Engineer: How does a binder grip a surface that mixes greasy side chains, acidic helices and a lysine-rich loop? That is the problem posed by this polymerase beta nucleotidyltransferase domain-containing protein from a Bacillota bacterium.

The target sequence is MNIMDLIDKNKKNIIKVAKKYNIEKVKVSALTKKGKKFKDKDIKLLISFNGENTLYDLLSFKKEINDILKRNIDVSTIESIHPDLRKHINETIEIL

The starting nanobody is EVQLVESGGGLVQAGGSLRLSCVASGIDLDFEQMAWYRQPPGNERDWVATIIGRMTQYADSVKGRFTVSRDNAKNTLYLQMNSLEPEDTATYYCWDGGRGIWGQGTLVTVSS

This is the structural model for those sequences.
């Protein structure tokens, strides 16, 4: 089962964990910037916290999601992606 | 070289249906983030729909009327447009978000 199917199948559990960590948005992205060293497709979850958060919160969320999916998926905050790609964030898949 | 080629546009009466195709060459569409955009005459490109794997997201203005899908065997992305309205008139573009590549566009005109 590919990673996209696993995310879709486990959507409800991902939402439950996100709410546990006060995450207000969870998006699925496979965006790369044309003209940069875009090589490999990179599937990741992009998140936005409601209020203050720590690196520990991000890593804990990532660990729980990877345990659910039995895969090593990348998890980043929306603020950490390249600015040129941020304009497409509202146009990607929204889980939460 | 990677190319996206749209087709299936044309003139249709309000209430009608069209299916747009976007054939990709030089890439495998399987896990690409693909999208449809449209550019109404004299306006900016607006987002229409996104697909990654089997997950889809739609702009509110087309939700329930448009369906994005893929045929991986044909390396083709589709946009099924039903219940078309004159405000759907636009040039429709296929976009590969993984590579930042646009197709050339296909014109859809919806007459009242």
């Amino acid at each position: 089962m590919n990673i996209m199917d696993l995310i879709d199948k486990n959507k409800k559990n991902i939402i439950k964990v996100a709410k546990k960590y006060n995450i207000e948005k969870v998006k699925v992205s496979a965006l790369t910037k044309k003209g940069k060293k875009f090589k490999d497709k990179d599937i990741k979850l992009l998140i936005s916290f409601n209020g203050e958060n720590t690196l520990y919160d991000l890593l804990s969320f990532k660990k729980e999601i990877n345990d659910i999916l039995k895969r090593n998926i990348d998890v980043s905050t929306i603020e950490s992606i390249h600015p040129d790609l941020r304009k497409h964030i509202n146009e990607t898949i929204e889980i939460l | 070289e990677v190319q996206l080629v749209e087709s299936g546009g044309g003139l249709v009466q309000a209430g009608g249906s069209l299916r747009l195709s976007c054939v990709a060459s030089g890439i495998d569409l399987d896990f690409e983030q693909m999208a449809w955009y449209r550019q109404p005459p004299g306006n900016e490109r607006d987002w229409v729909a996104t697909i990654i794997g089997r997950m889809t997201q739609y702009a509110d203005s087309v939700k329930g009327r448009f369906t994005v899908s893929r045929d991986n065997a044909k390396n083709t992305l589709y946009l099924q447009m039903n219940s078309l309205e004159p405000e759907d008139t636009a040039t429709y573009y296929c976009w590969d978000g993984g590579r930042g590549i646009w197709g050339q566009g296909t014109l859809v005109t919806v007459s009242s």

Analyst: It must cover the nonpolar patches while giving buried polar groups partners. All structures and outcomes here are computed predictions of the interface, not measurements. Numbering is sequential along each chain, with no antibody scheme. Each variant is compared with the template, the best design so far.

Engineer: Take G to M at position 98, in CDR3. The glycine's backbone hydrogen-bonds to target T32.

Analyst: The calculation strongly disfavors it. No reliable bound arrangement emerges, so the reason is uncertain, but a loop lying this close to the target may have no room for a side chain.

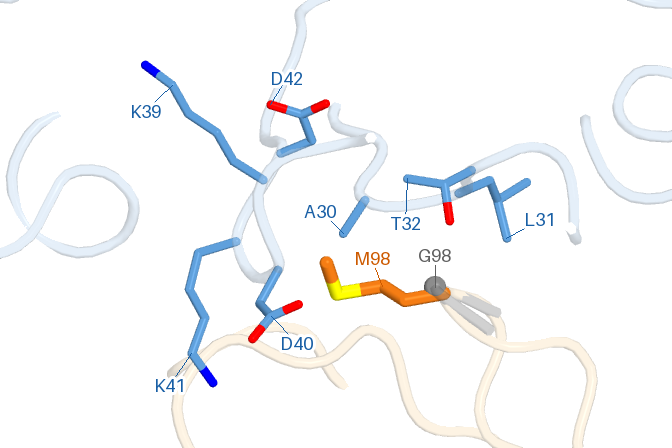
G to M at position 98 near target A30, L31 and T32, with the old side chain gray, the new one orange and target residues blue. Dashes in these pictures mark polar contacts in a single prediction; the description keeps to bonds found in a majority of the models.

Engineer: What about I to L at position 52, in CDR2, with R to N at position 99, in CDR3? The isoleucine rests on target M4, V28, S29 and I93, while the arginine grazes T32 and K34.

Analyst: The pair ranks better and becomes the template. L52 meets target M4, V28, A30 and I43, and N99 has no lasting contact. Binder Q57 gains a hydrogen bond, though three others go. Leucine may fit the nonpolar patch better, or removing a positive charge near lysines may help; the edits aren't separated.

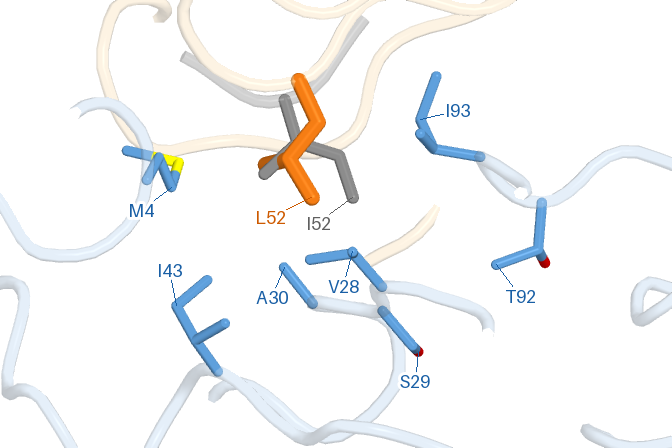
I to L at position 52, with target M4, V28, S29, A30, I43 and I93.

Engineer: And F to Y at position 31, in CDR1, where the ring lies against target M4 and F38?

Analyst: The ranking is essentially unchanged, so the template stays. Tyrosine keeps both contacts and adds target N2, but its hydroxyl shows no hydrogen bond to the target.

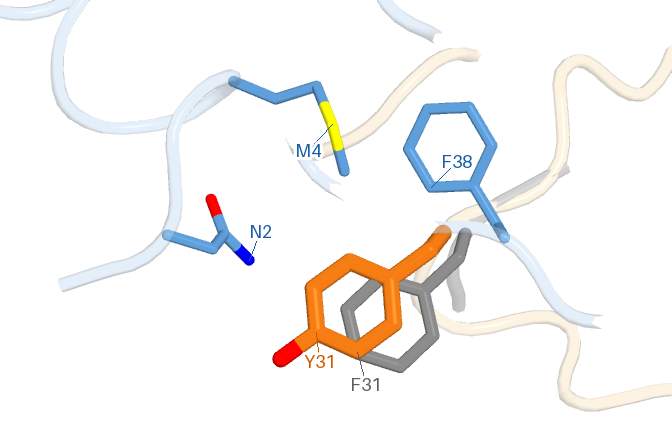
F to Y at position 31, with target N2, M4 and F38.

Engineer: How does R to D at position 54 fare? That CDR2 arginine forms a salt bridge with target D5.

Analyst: It is predicted to bind more weakly and is dropped. The aspartate sits near target D5, so an attraction probably becomes a repulsion.

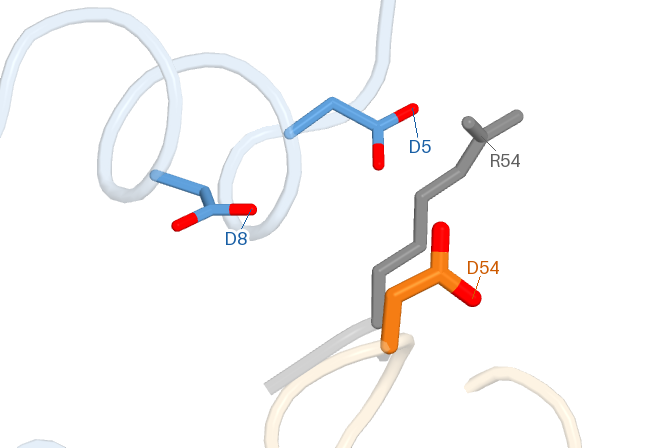
R to D at position 54, with target D5 and D8.

Engineer: Consider G to K at position 100, a CDR3 glycine with no persistent target contact.

Analyst: This is favored by the calculation and joins the template. The lysine hydrogen-bonds to the backbone of target L31. Reaching that new partner plausibly outweighs the loss of binder Q57's bond to the target T92 backbone.

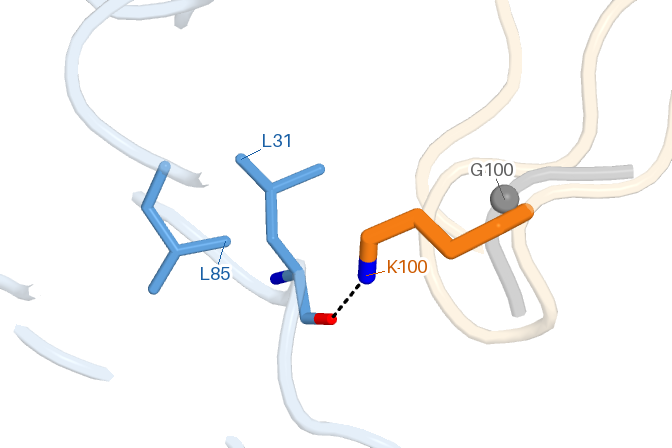
G to K at position 100, with target L31 and L85.

Engineer: What about G to R at position 97, also in CDR3? The glycine only brushes target L31.

Analyst: It ranks far worse and is left out. The arginine makes a salt bridge with target E91, but binder E32 loses its own with target K33, and binder Q33 leaves target L31. Accommodating the new pair may cost more than it returns in this setting.

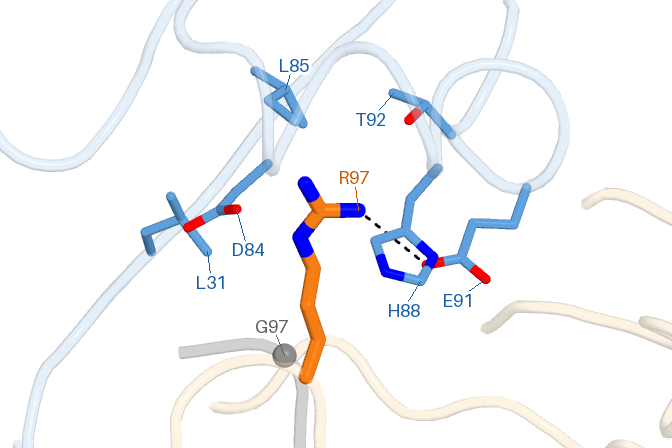
G to R at position 97, with target L31, H88 and E91.

Engineer: Take L to W at position 52 with G to I at position 97. The leucine covers target M4, V28, S29, A30 and I43, and the glycine skims L31.

Analyst: Predicted binding is much weaker, so neither is kept. W52 adds target F38 and I97 leans on target E91, while binder F31, Q33 and Y37 each lose a contact. The added bulk may displace neighbors, though either edit could be responsible.

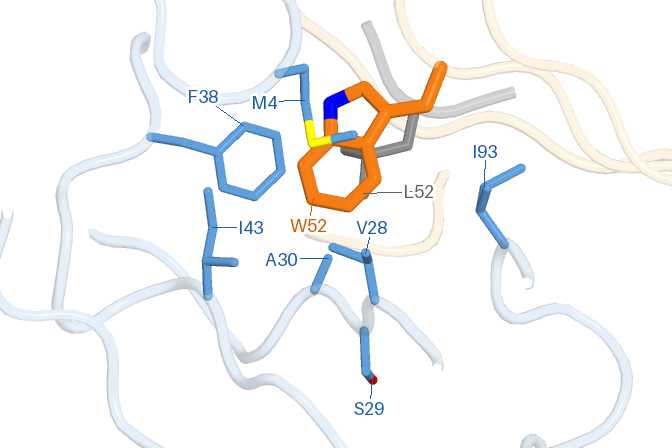
L to W at position 52, with target M4, V28, A30, F38 and I43.

Engineer: And W to L at position 95 with G to I at position 98? The CDR3 tryptophan lies on target L31 and H88; the glycine lightly touches A30, L31 and K33.

Analyst: The calculation heavily disfavors them, and the template stands. L95 merely grazes target E91. I98 presses on target A30 and K33, and binder K100 loses its backbone partner. Losing the broad ring and crowding the loop are both plausible causes.

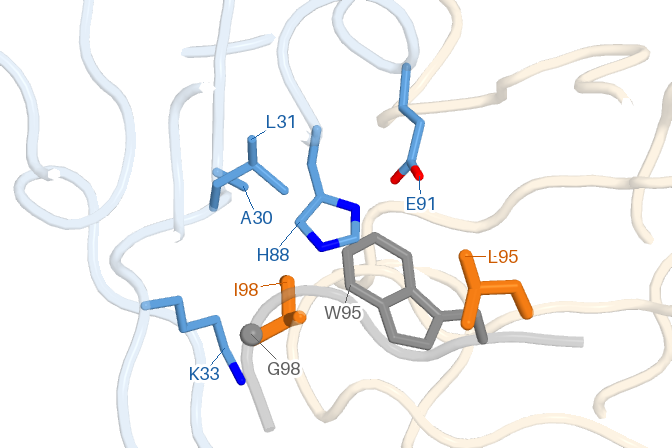
W to L at position 95 and G to I at position 98, with target A30, L31, K33, H88 and E91.

Engineer: Suppose T to G at position 50 comes with G to L at position 98. The CDR2 threonine hydrogen-bonds to the backbone of target E91 and touches I93; the glycine skims A30, L31 and K33.

Analyst: That ranks much worse and is discarded. Without a dependable pose there are no contacts to interpret. It removes a hydrogen-bonding hydroxyl and again enlarges position 98, and either could hurt.

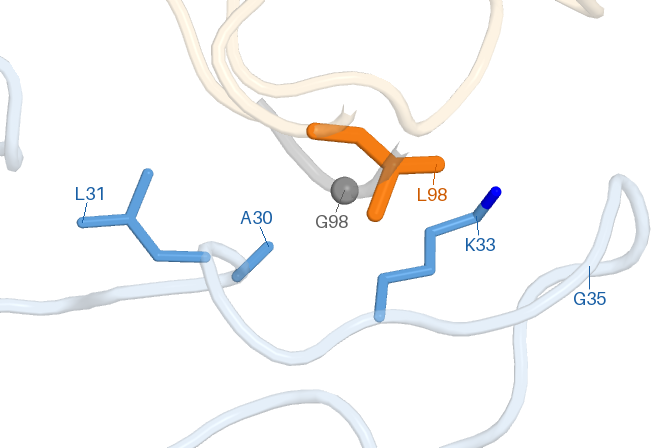
G to L at position 98, with target A30, L31, K33 and G35.

Engineer: What of D to E at position 30, F to Y at position 31, E to A at position 32 and G to R at position 97? In CDR1, the aspartate grazes target M4, the phenylalanine rests on F38 and the glutamate pairs with K33. The glycine brushes target L31.

Analyst: Together they are predicted to bind more tightly, and all four enter the template. Y31 lies on target K36, K37 and F38, with a backbone hydrogen bond to T32. E30 and A32 just reach target F38. R97 rests on target L31 and bridges to E91, and binder Q33 gains a bond to target S29. Since the arginine alone was strongly disfavored, the altered CDR1 may let it settle, but no single edit earns the credit.

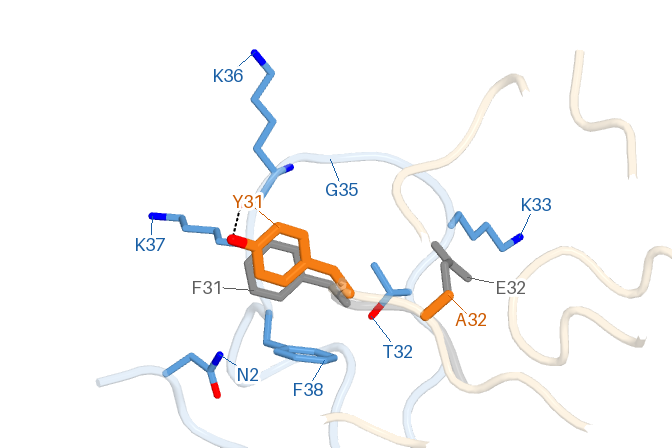
F to Y at position 31 and E to A at position 32, with target T32, K33, K36, K37 and F38.

Engineer: How about Q to M at position 33 with Y to S at position 58? The CDR1 glutamine hydrogen-bonds to target S29 and the A30 backbone. The CDR2 tyrosine has no stable target contact.

Analyst: The variant ranks worse and is set aside. M33 touches target S29, A30 and T92 but cannot replace those bonds, a likely cost. S58 stays clear of the target.

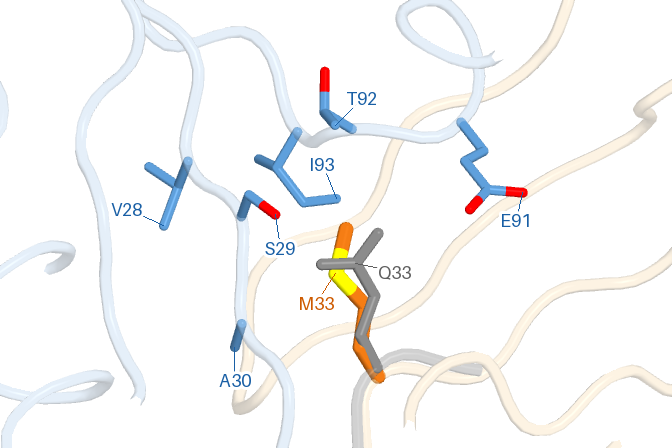
Q to M at position 33, with target S29, A30 and T92.

Engineer: And Q to M at position 33 alone, replacing that same doubly bonded glutamine?

Analyst: It is strongly disfavored, so glutamine stays. Methionine makes the same contacts, and although binder R97 picks up target S29, the amide appears hard to replace. The contacts don't explain why the loss is milder alongside binder S58.

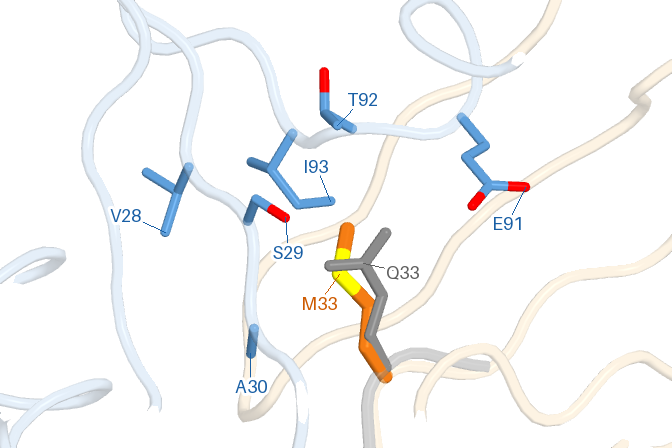
Q to M at position 33 alone, with target V28, S29, A30 and T92.

Engineer: Consider Y to E at position 31, T to N at position 50, G to A at position 53 and R to D at position 97. The tyrosine holds the target's lysine-rich loop, and the threonine bonds to target E91's backbone. The CDR2 glycine grazes target M4 and F38, and the arginine pairs with target E91.

Analyst: The set ranks far worse and is not adopted. No trustworthy complex is predicted. Losing the ring and putting an acid near target E91 are reasonable suspects, but the blame can't be divided.

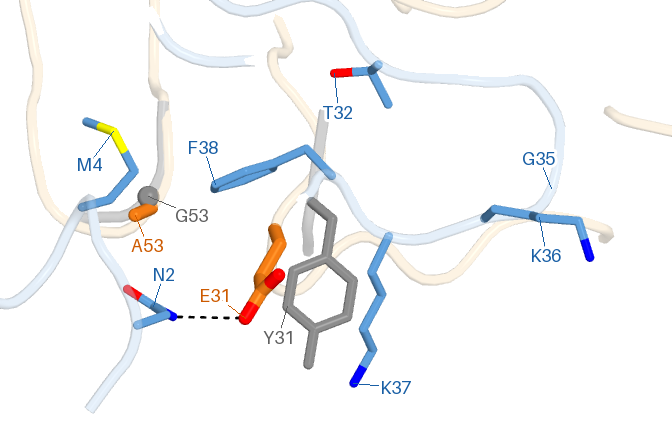
Y to E at position 31 and G to A at position 53, with target M4, T32, K36, K37 and F38.

Engineer: What does R to M at position 97 do, given the arginine's contact with target L31 and salt bridge to E91?

Analyst: Weaker binding is predicted, so arginine remains. Methionine only brushes target H88, E91 and T92, and binder Q33 loses its bond to target S29. With this CDR1, the charged group seems to matter beyond simply filling space.

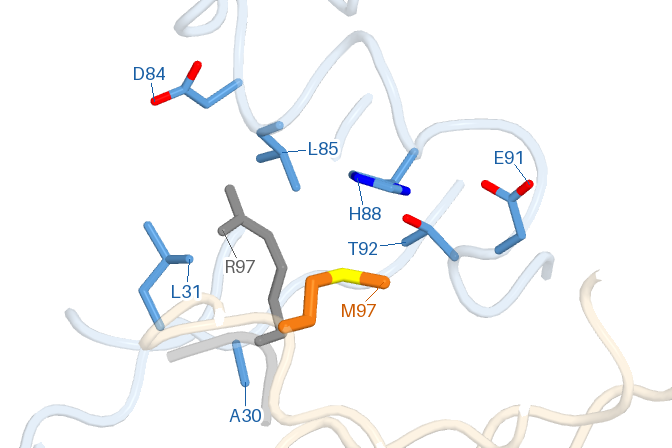
R to M at position 97, with target L31, H88, E91 and T92.

Engineer: Take G to R at position 26 with D to N at position 28, in CDR1. The glycine skims target K34, and the aspartate G35 and K36.

Analyst: The variant ranks about level with the template, which is retained. R26 finds no steady partner and N28 rests on target G35. These peripheral positions probably contribute little.

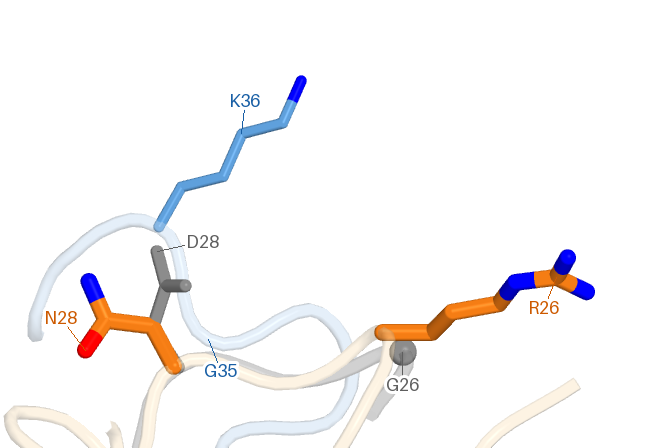
G to R at position 26 and D to N at position 28, with target G35 and K36.

Engineer: And G to Y at position 53 with N to T at position 99? The glycine grazes target M4 and F38, while the asparagine now lies on target K33 and bonds to its backbone.

Analyst: The calculation shows no real preference, so the template holds. Y53 hydrogen-bonds to target N2 and D5 and covers M4 and F38. However, T99 loses the target, and binder Q33 loses its bond to target S29. Gains and losses may cancel.

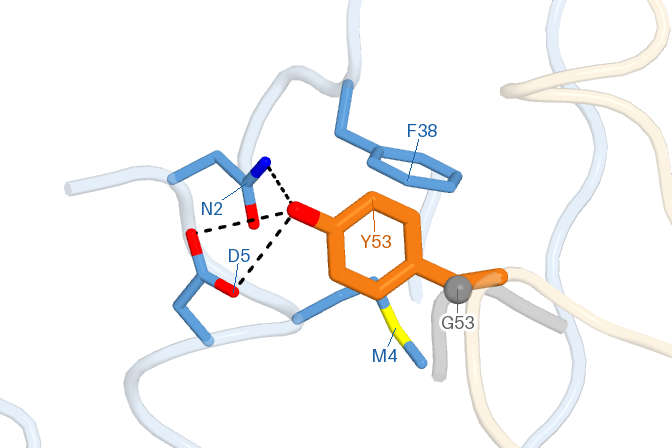
G to Y at position 53, with target N2, M4, D5 and F38.

Engineer: What about Y to F at position 31, L to M at position 52, T to P at position 56 and G to A at position 98? The tyrosine covers target K36 to F38, and the leucine the patch around target V28. The CDR2 threonine grazes target I93, and the glycine target L31 to K33.

Analyst: This is predicted to bind much more weakly and is not kept. F31 loses target K36, K37 and the T32 bond, and M52 loses target F38. P56 still grazes target I93, while A98 presses on target T32. The grip on the target's loop seems to loosen, though no edit is isolated.

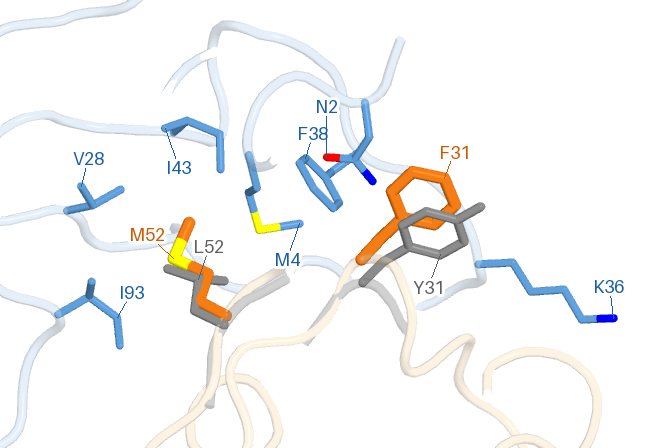
Y to F at position 31 and L to M at position 52, with target N2, M4, V28, K36, F38 and I93.

Engineer: Which design is best overall?

Analyst: The one carrying E30, Y31, A32, L52, R97, N99 and K100. It ranks far better than the start, with a confidently predicted interface.

Its sequence is EVQLVESGGGLVQAGGSLRLSCVASGIDLEYAQMAWYRQPPGNERDWVATILGRMTQYADSVKGRFTVSRDNAKNTLYLQMNSLEPEDTATYYCWDRGNKIWGQGTLVTVSS

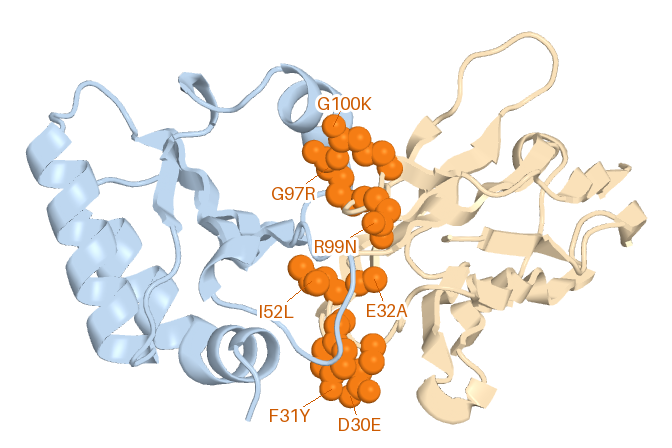
The whole final complex, with the target pale blue, the binder pale orange and side chains that differ from the start as orange spheres.

Engineer: So what does this target want from a binder?

Analyst: The predictions favor a nonpolar patch covered by binder L52, over target M4, V28, A30, F38 and I93, with an aromatic Y31 against the lysine-rich loop. Both arrived with other edits, so their separate worth is uncertain. Binder position 33 wants a hydrogen-bonding amide for target S29 and the A30 backbone. Binder Y37, W47, T50 and W95 gather around target H88 and E91, and Q57 and N99 bond to target backbone.

Positive side chains suit the target's acids: binder R54 pairs with D5, K100 ends up with D84, and R97 pairs with E91, though that arginine is favored only with the altered CDR1. The predictions argue against an acid at binder position 54, methionine in place of Q33 or R97, and enlarging G98, since every variant that does so ranks far worse.